The target is an RHS repeat domain-containing protein from Pseudomonas fluorescens, possibly just one domain of it.

Target sequence: AVDYQVQRAKGYEPYEWVTEQNVVSYAYDDAGRLVSATNAVGESEVYRYDEQHVILERGLAGGASFFWEWERSGKAARCVRHWASFSQMDTRYAWGEDGRVVVH

Starting minibinder sequence: SALDELKRVKAAIAKRLDNSDNPEAKPTKEIVDNIFSEFMSEVEKGKLSKRQLRSWARAVIEKFRFLISLFQ

Predicted complex (target, then binder):
């Protein structure tokens, strides 16, 4: 419920990212999930998922990536760590009982 | 440019966090400021290609959007 809604916040969904980038070519895996999108100038993003269809990695053109780590409880998943392959963009999230999140 | 867009996004997010009643807004702004400063330090080293700069700046923008998405 709350965890799912946070997971769906803007910036998590590959559809939102590719819609903003004028994508002209798409590739999908056997499960029907978007794994690659290429824009009009030939720059590609790639996406990797776990078996529960949550995003684990978003690879950007130029070699940078974002990574996610998830905590799962039943059907819900919520992000506990989000970092990049460059710079020190490593943040951790502590979730309270009321659904509030503390960013560190 | 991607760097110009990043600067604009950072400024808009900082303003939104300054106006927020959420008790986590101030700590989050400090994180945003630190991430921006660290990224600009990497840019100033002059080792990023034009393609890398564009890609990395976009990634920082998305990081900032993610952080702000945690607020109502």
């Amino acid at each position: 419920a709350v965890d799912y809604q946070v997971q769906r916040a803007k910036g998590y969904e590959p559809y939102e990212w590719v819609t903003e980038q004028n994508v002209v070519s798409y590739a999908y895996d056997d499960a029907g999930r978007l794994v690659s999108a290429t824009n009009a100038v030939g720059e590609s993003e790639v996406y990797r998922y776990d078996e529960q269809h949550v995003i684990l990695e978003r690879g950007l053109a130029g070699g940078a990536s974002f990574f996610w780590e998830w905590e799962r409880s039943g059907k819900a998943a919520r992000c506990v760590r989000h970092w990049a392959s460059f710079s020190q963009m490593d943040t951790r999230y502590a979730w309270g009982e009321d659904g509030r999140v503390v960013v560190h | 440019s991607a760097l110009d867009e990043l600067k604009r996004v950072k400024a808009a997010i900082a303003k939104r966090l300054d106006n927020s009643d959420n008790p986590e807004a101030k700590p989050t702004k400090e994180i945003v400021d630190n991430i921006f400063s660290e990224f600009m330090s990497e840019v100033e080293k002059g080792k990023l290609s034009k393609r890398q700069l564009r890609s990395w700046a976009r990634a920082v923008i998305e990081k900032f959007r993610f952080l702000i998405s945690l607020f109502q």

All structures and binding outcomes here are computed predictions, not measurements.

## Variant 1: positions 39 and 62

Aspartate in place of the binder's Phe39, with arginine in place of Glu62, is predicted to be strongly deleterious. Phe39 has no steady target contact, and Glu62 sits near the target's like-charged Glu20. Reversing that charge looks attractive, but the variant has no reliable pose, and neither edit can be blamed individually.

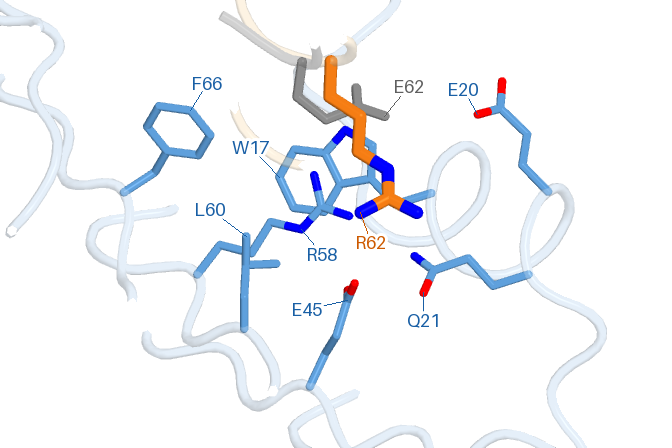
Arginine in place of Glu62, overlaid on the earlier pose near target Trp17, Glu20 and Arg58, with the old side chain gray, the new one orange and target residues blue. Dashes in these pictures mark polar contacts in a single prediction; some don't hold up in repeat predictions, and the text doesn't count them.

## Variant 2: position 67

Glutamine in place of the binder's Leu67 is predicted to be deleterious. Leucine, on helix 3, rests against the target's Tyr93, whereas the variant cannot be placed with confidence. In this sequence, a polar amide may not make up for the lost hydrophobic contact.

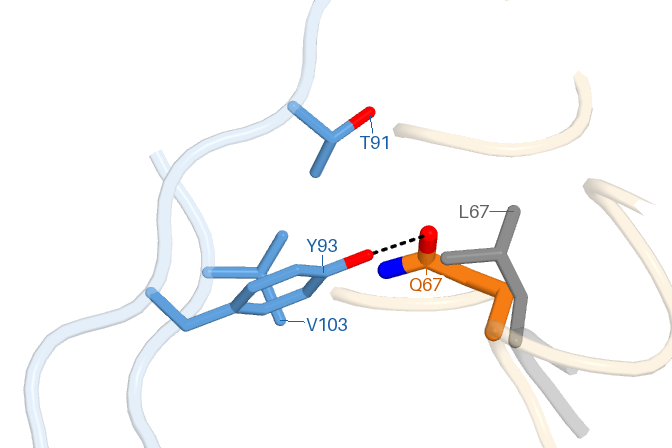
Glutamine in place of Leu67, beside target Thr91, Tyr93 and Val103.

## Variant 3: position 60

With isoleucine in place of the binder's Val60, the prediction is deleterious. Valine touches the target's Met89, and the larger residue leaves the binding pose uncertain. The contacts do not show why so small a change matters.

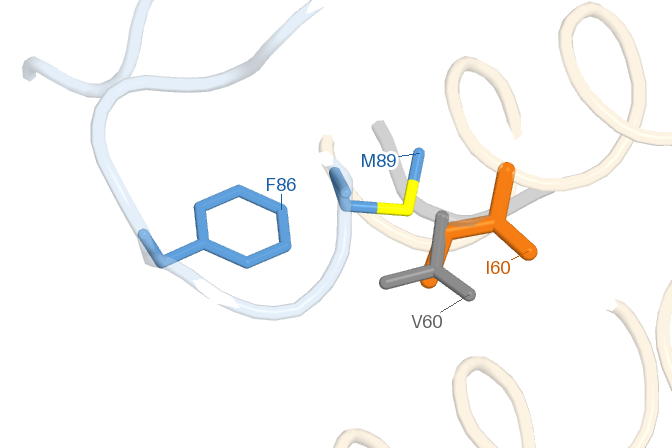
Isoleucine in place of Val60, near target Phe86 and Met89.

## Variant 4: position 70

Methionine in place of the binder's Leu70 is predicted to be beneficial, and this variant becomes the current lead. Leucine, near the end of helix 3, contacts the target's Tyr93 and Val101. Methionine keeps Tyr93 and exchanges Val101 for Trp95, suggesting that a long, flexible, sulfur-containing chain suits these aromatic rings. The binder's Glu24 also gains a hydrogen bond to the backbone of target Val103.

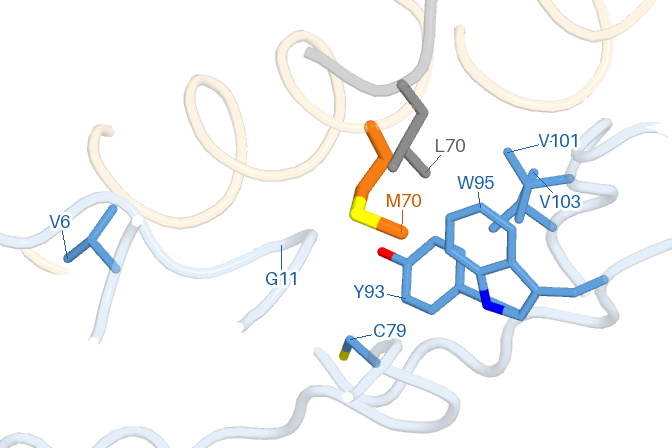
Methionine in place of Leu70, among target Tyr93, Trp95 and Val101.

## Variant 5: position 51

Asparagine in place of the binder's Arg51 gives a deleterious prediction. Arginine only grazes the target's Gly62, and asparagine makes no lasting contact. Other contacts rearrange, with the binder's Phe71 leaving target Val101, but the small local loss does not clearly explain the result.

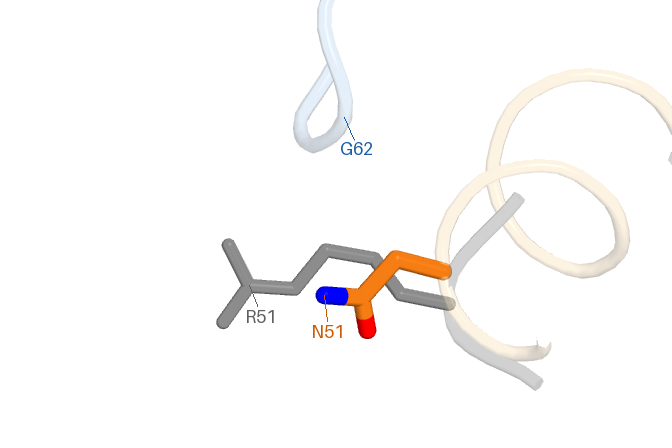
Asparagine in place of Arg51, near target Gly62.

## Variant 6: position 59

Putting asparagine in place of the binder's Ala59 is predicted to be deleterious. Alanine lies against the target's Phe66; asparagine keeps that contact and adds Leu60. However, the binder's Ser55 loses its hydrogen bond to the backbone of target Ala61. A larger, polar group probably fits this hydrophobic spot poorly and disturbs its neighbors.

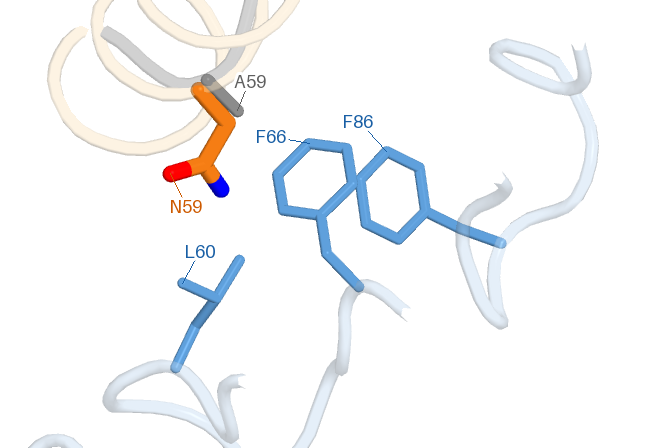
Asparagine in place of Ala59, with the old binder overlaid on the new pose near target Leu60, Phe66 and Phe86.

## Variant 7: position 63

For arginine in place of the binder's Lys63, the predicted effect is strongly deleterious. Lysine contacts the target's Phe66, Met89 and Thr91, with hydrogen bonds to His82, Thr91 and the Met89 backbone. Arginine yields no dependable pose. Keeping the charge is not enough, perhaps because the forked guanidinium group cannot meet the same bonding geometry.

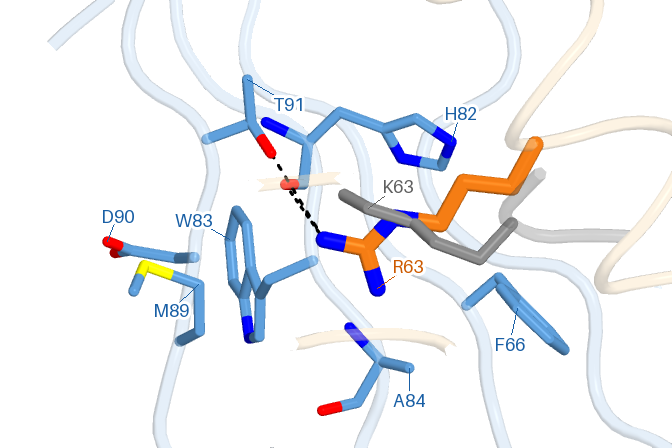
Arginine in place of Lys63, among target Phe66, His82, Met89 and Thr91.

## Variant 8: positions 24 and 59

Leucine in place of the binder's Glu24 and glutamate in place of Ala59 are together predicted to be strongly deleterious. Glu24 touches the target's Val102 and bonds to the Val103 backbone, while Ala59 faces target Phe66. The variant finds no convincing pose. Removing a polar side chain or pressing a charge against an aromatic ring could each be responsible.

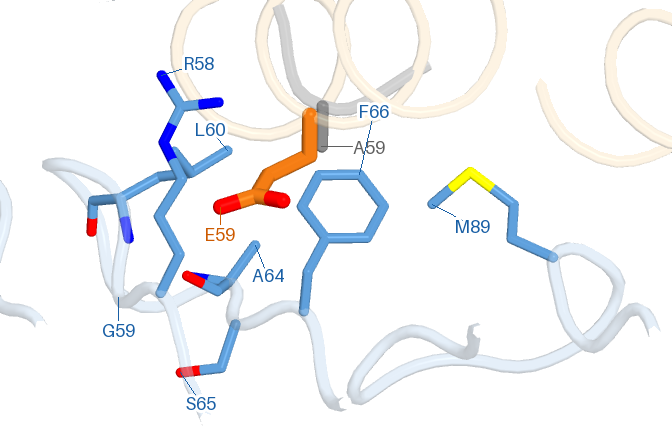
Glutamate in place of Ala59, overlaid on the earlier pose near target Leu60, Ala64 and Phe66.

## Variant 9: positions 38 and 63

Aspartate in place of the binder's Glu38, with tyrosine in place of Lys63, is predicted to be beneficial, and both edits enter the current lead. On helix 2, glutamate merely touches the target's Gln88, whereas the shorter aspartate hydrogen-bonds to Ser87 and the Gln88 backbone.

Tyrosine retains lysine's contacts with target Phe66 and Met89 and its bonds to Thr91 and the His82 backbone, and adds packing against His82 and Trp83. The site evidently does not require a positive charge, and may welcome a ring with a polar tip. Either edit could supply the gain.

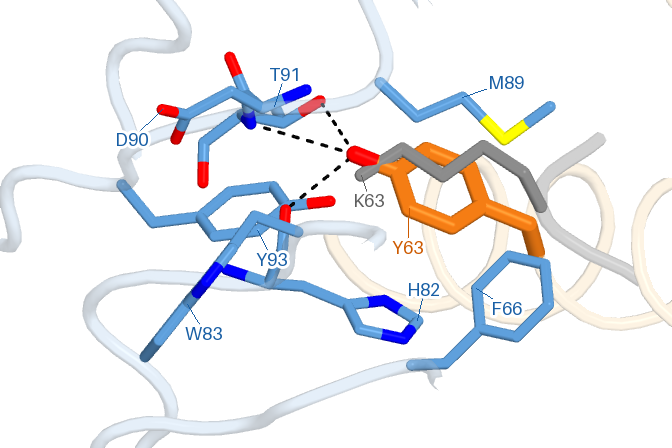
Tyrosine in place of Lys63, among target Phe66, His82, Trp83 and Thr91.

## Variant 10: position 71

A beneficial effect is predicted for leucine in place of the binder's Phe71, which is carried forward. Phenylalanine rests on the target's Val101 and Val103, while leucine only brushes Val103. Less contact does not explain an improvement, although a smaller residue might let the helix settle more easily.

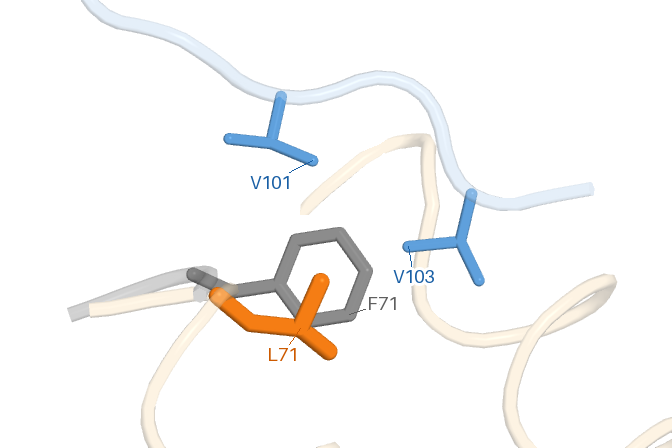
Leucine in place of Phe71, beside target Val101 and Val103.

## Variant 11: positions 24 and 38

Leucine in place of both Glu24 and Asp38 in the binder is predicted to be strongly deleterious. The acidic residues hydrogen-bond to the target backbone at Val103 and Gln88, respectively, and neither leucine holds a steady contact. Helix 2 seems to benefit from polar anchors, though the two losses cannot be separated.

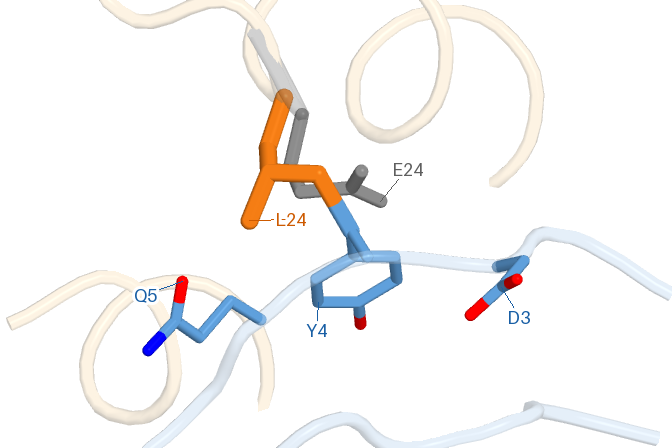
Leucine in place of Glu24, with the old binder overlaid on the new pose near target Asp3, Tyr4 and Gln5.

## Variant 12: positions 24 and 62

The prediction for proline in place of the binder's Glu24, with aspartate in place of Glu62, is deleterious. Proline touches the target's Val103 but loses the backbone hydrogen bond and the Val102 contact. Aspartate stays against target Trp17 and near Glu20, and adds a salt bridge to target Arg58. The loss at position 24 may outweigh that bridge, but neither edit is tested alone.

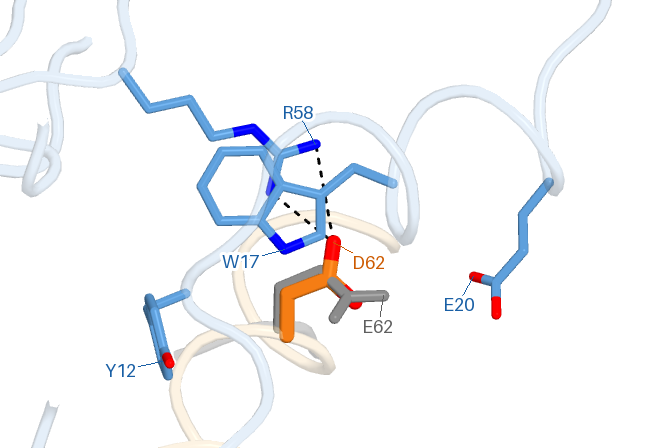
Aspartate in place of Glu62, near target Trp17, Glu20 and Arg58.

## Variant 13: positions 39 and 67

Tyrosine in place of the binder's Phe39, with glutamine in place of Leu67, is predicted to be beneficial, and the current lead takes both. Phenylalanine scarcely reaches the target's Phe86, whereas tyrosine sits against it. Glutamine trades leucine's packing on target Tyr93 and Val103 for a hydrogen bond to Tyr93.

The same glutamine is deleterious in the starting design. Either its changed surroundings, now including binder Tyr63 and Met70, suit it better, or Tyr39 offsets its cost.

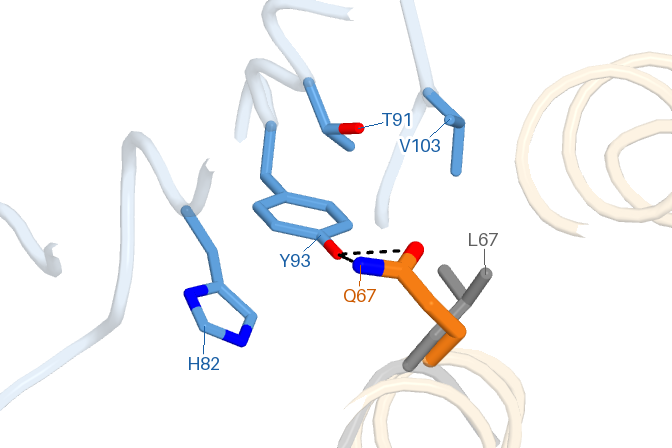
Glutamine in place of Leu67, beside target His82, Thr91, Tyr93 and Val103.

## Variant 14: positions 31 and 56

Lysine in place of the binder's Ile31, plus asparagine in place of Trp56, is predicted to be strongly deleterious. Isoleucine contacts the target's Met89 and Thr91; lysine leaves Met89, reaching Val103 and the His104 backbone. Tryptophan spans target Leu60, Gly62, Ala64 and Phe86 and bonds to the Ala61 backbone, but asparagine keeps only Phe86. The pose shifts, plausibly because hydrophobic support weakens on both helices.

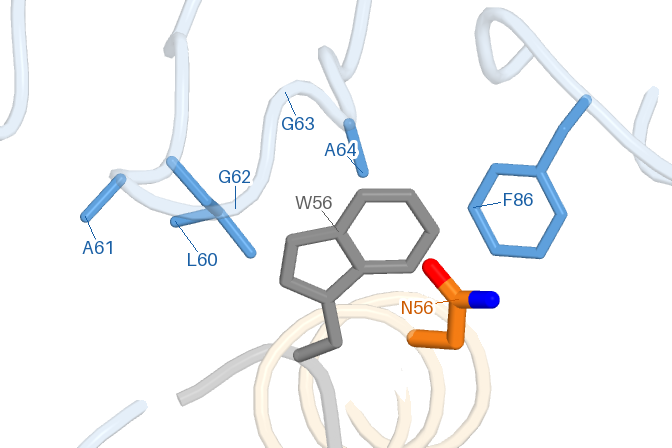
Asparagine in place of Trp56, near target Leu60, Ala61, Ala64 and Phe86.

## Variant 15: positions 31 and 60

Combining lysine in place of the binder's Ile31 with isoleucine in place of Val60 gives a strongly deleterious prediction. Lysine again gives up the target's Met89, while bonding to the Asp90 and His104 backbones. Valine lightly touches target Phe66 and Phe86, and isoleucine meets Met89 instead. The binder's Asp38 and Tyr39 both lose target Phe86, suggesting that helix 2 is displaced. Ile60 is unfavorable alone in the starting design, so lysine cannot take all the blame.

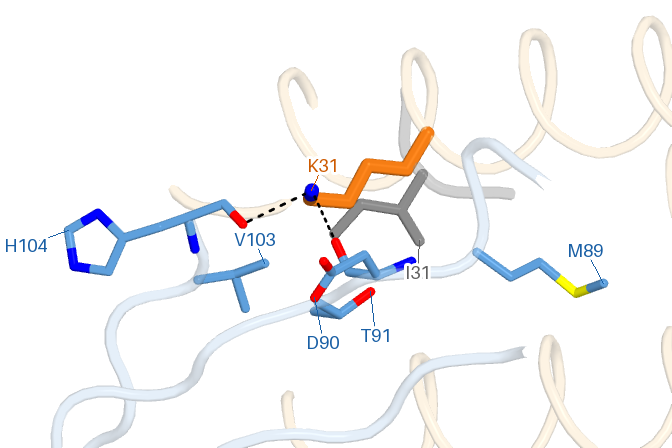
Lysine in place of Ile31, near target Met89, Asp90, Thr91 and His104.

## Variant 16: position 56

On its own, asparagine in place of the binder's Trp56 is predicted to be strongly deleterious. Only target Phe86 remains of tryptophan's contacts, and the binder's Ile31 also leaves target Met89 and Thr91. This edit could by itself account for variant 14. A small amide apparently cannot replace an indole that both covers a broad surface and donates a hydrogen bond.

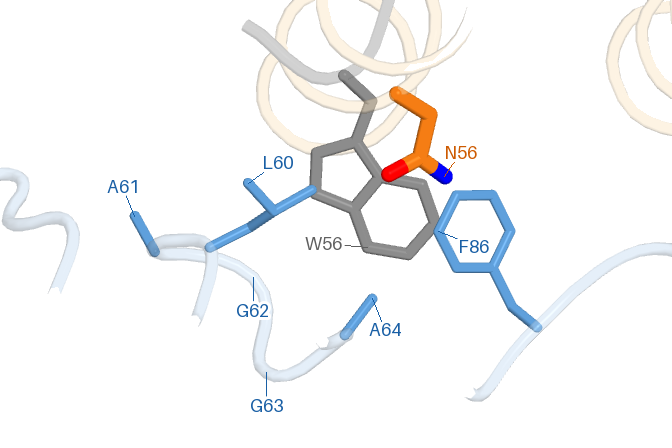
Asparagine in place of Trp56, beside target Leu60, Ala61, Gly62, Ala64 and Phe86.

## What the target wants

Variant 13 is the best design overall, predicted to bind far better than the start, with a confidently modelled interface. It carries Asp38, Tyr39, Tyr63, Gln67, Met70 and Leu71.

Final sequence: SALDELKRVKAAIAKRLDNSDNPEAKPTKEIVDNIFSDYMSEVEKGKLSKRQLRSWARAVIEYFRFQISMLQ

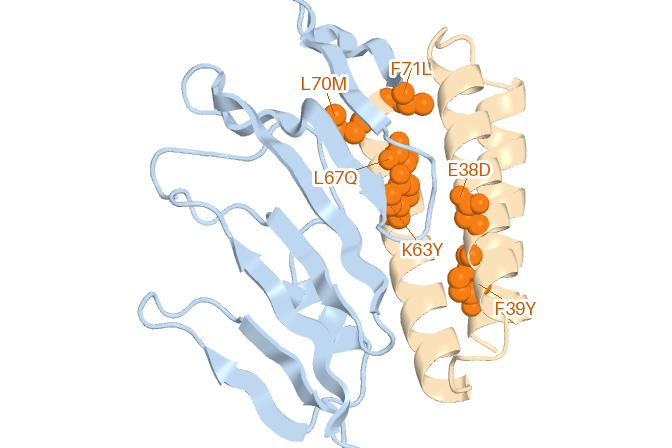
The final complex, with the target pale blue, the binder pale orange and side chains that differ from the start as orange spheres.

On the binder's helix 3, the predictions favor tryptophan at 56 against target Leu60 through Ala64 and Phe86, small nonpolar residues at 59 and 60, and flexible methionine at 70 beside target Tyr93 and Trp95. Leucine is preferred to phenylalanine at 71. The binder's Phe66, never edited, fills a largely aromatic patch including target Tyr12, Trp68 and Trp70. Tyrosine at 63 and glutamine at 67 hydrogen-bond to target Thr91 and Tyr93, though each gains only in a paired edit.

On helix 2, the evidence also comes from pairs. It favors acidic hydrogen-bond acceptors at 24 and 38, facing target Val103 and the Ser87–Gln88 loop, hydrophobic isoleucine at 31 against target Met89, and tyrosine at 39 against target Phe86.

The predictions argue against asparagine at 51, 56 or 59, isoleucine at 60 and arginine at 63. Less certainly, they discourage lysine at 31 and nonpolar replacements for the acids at 24 and 38.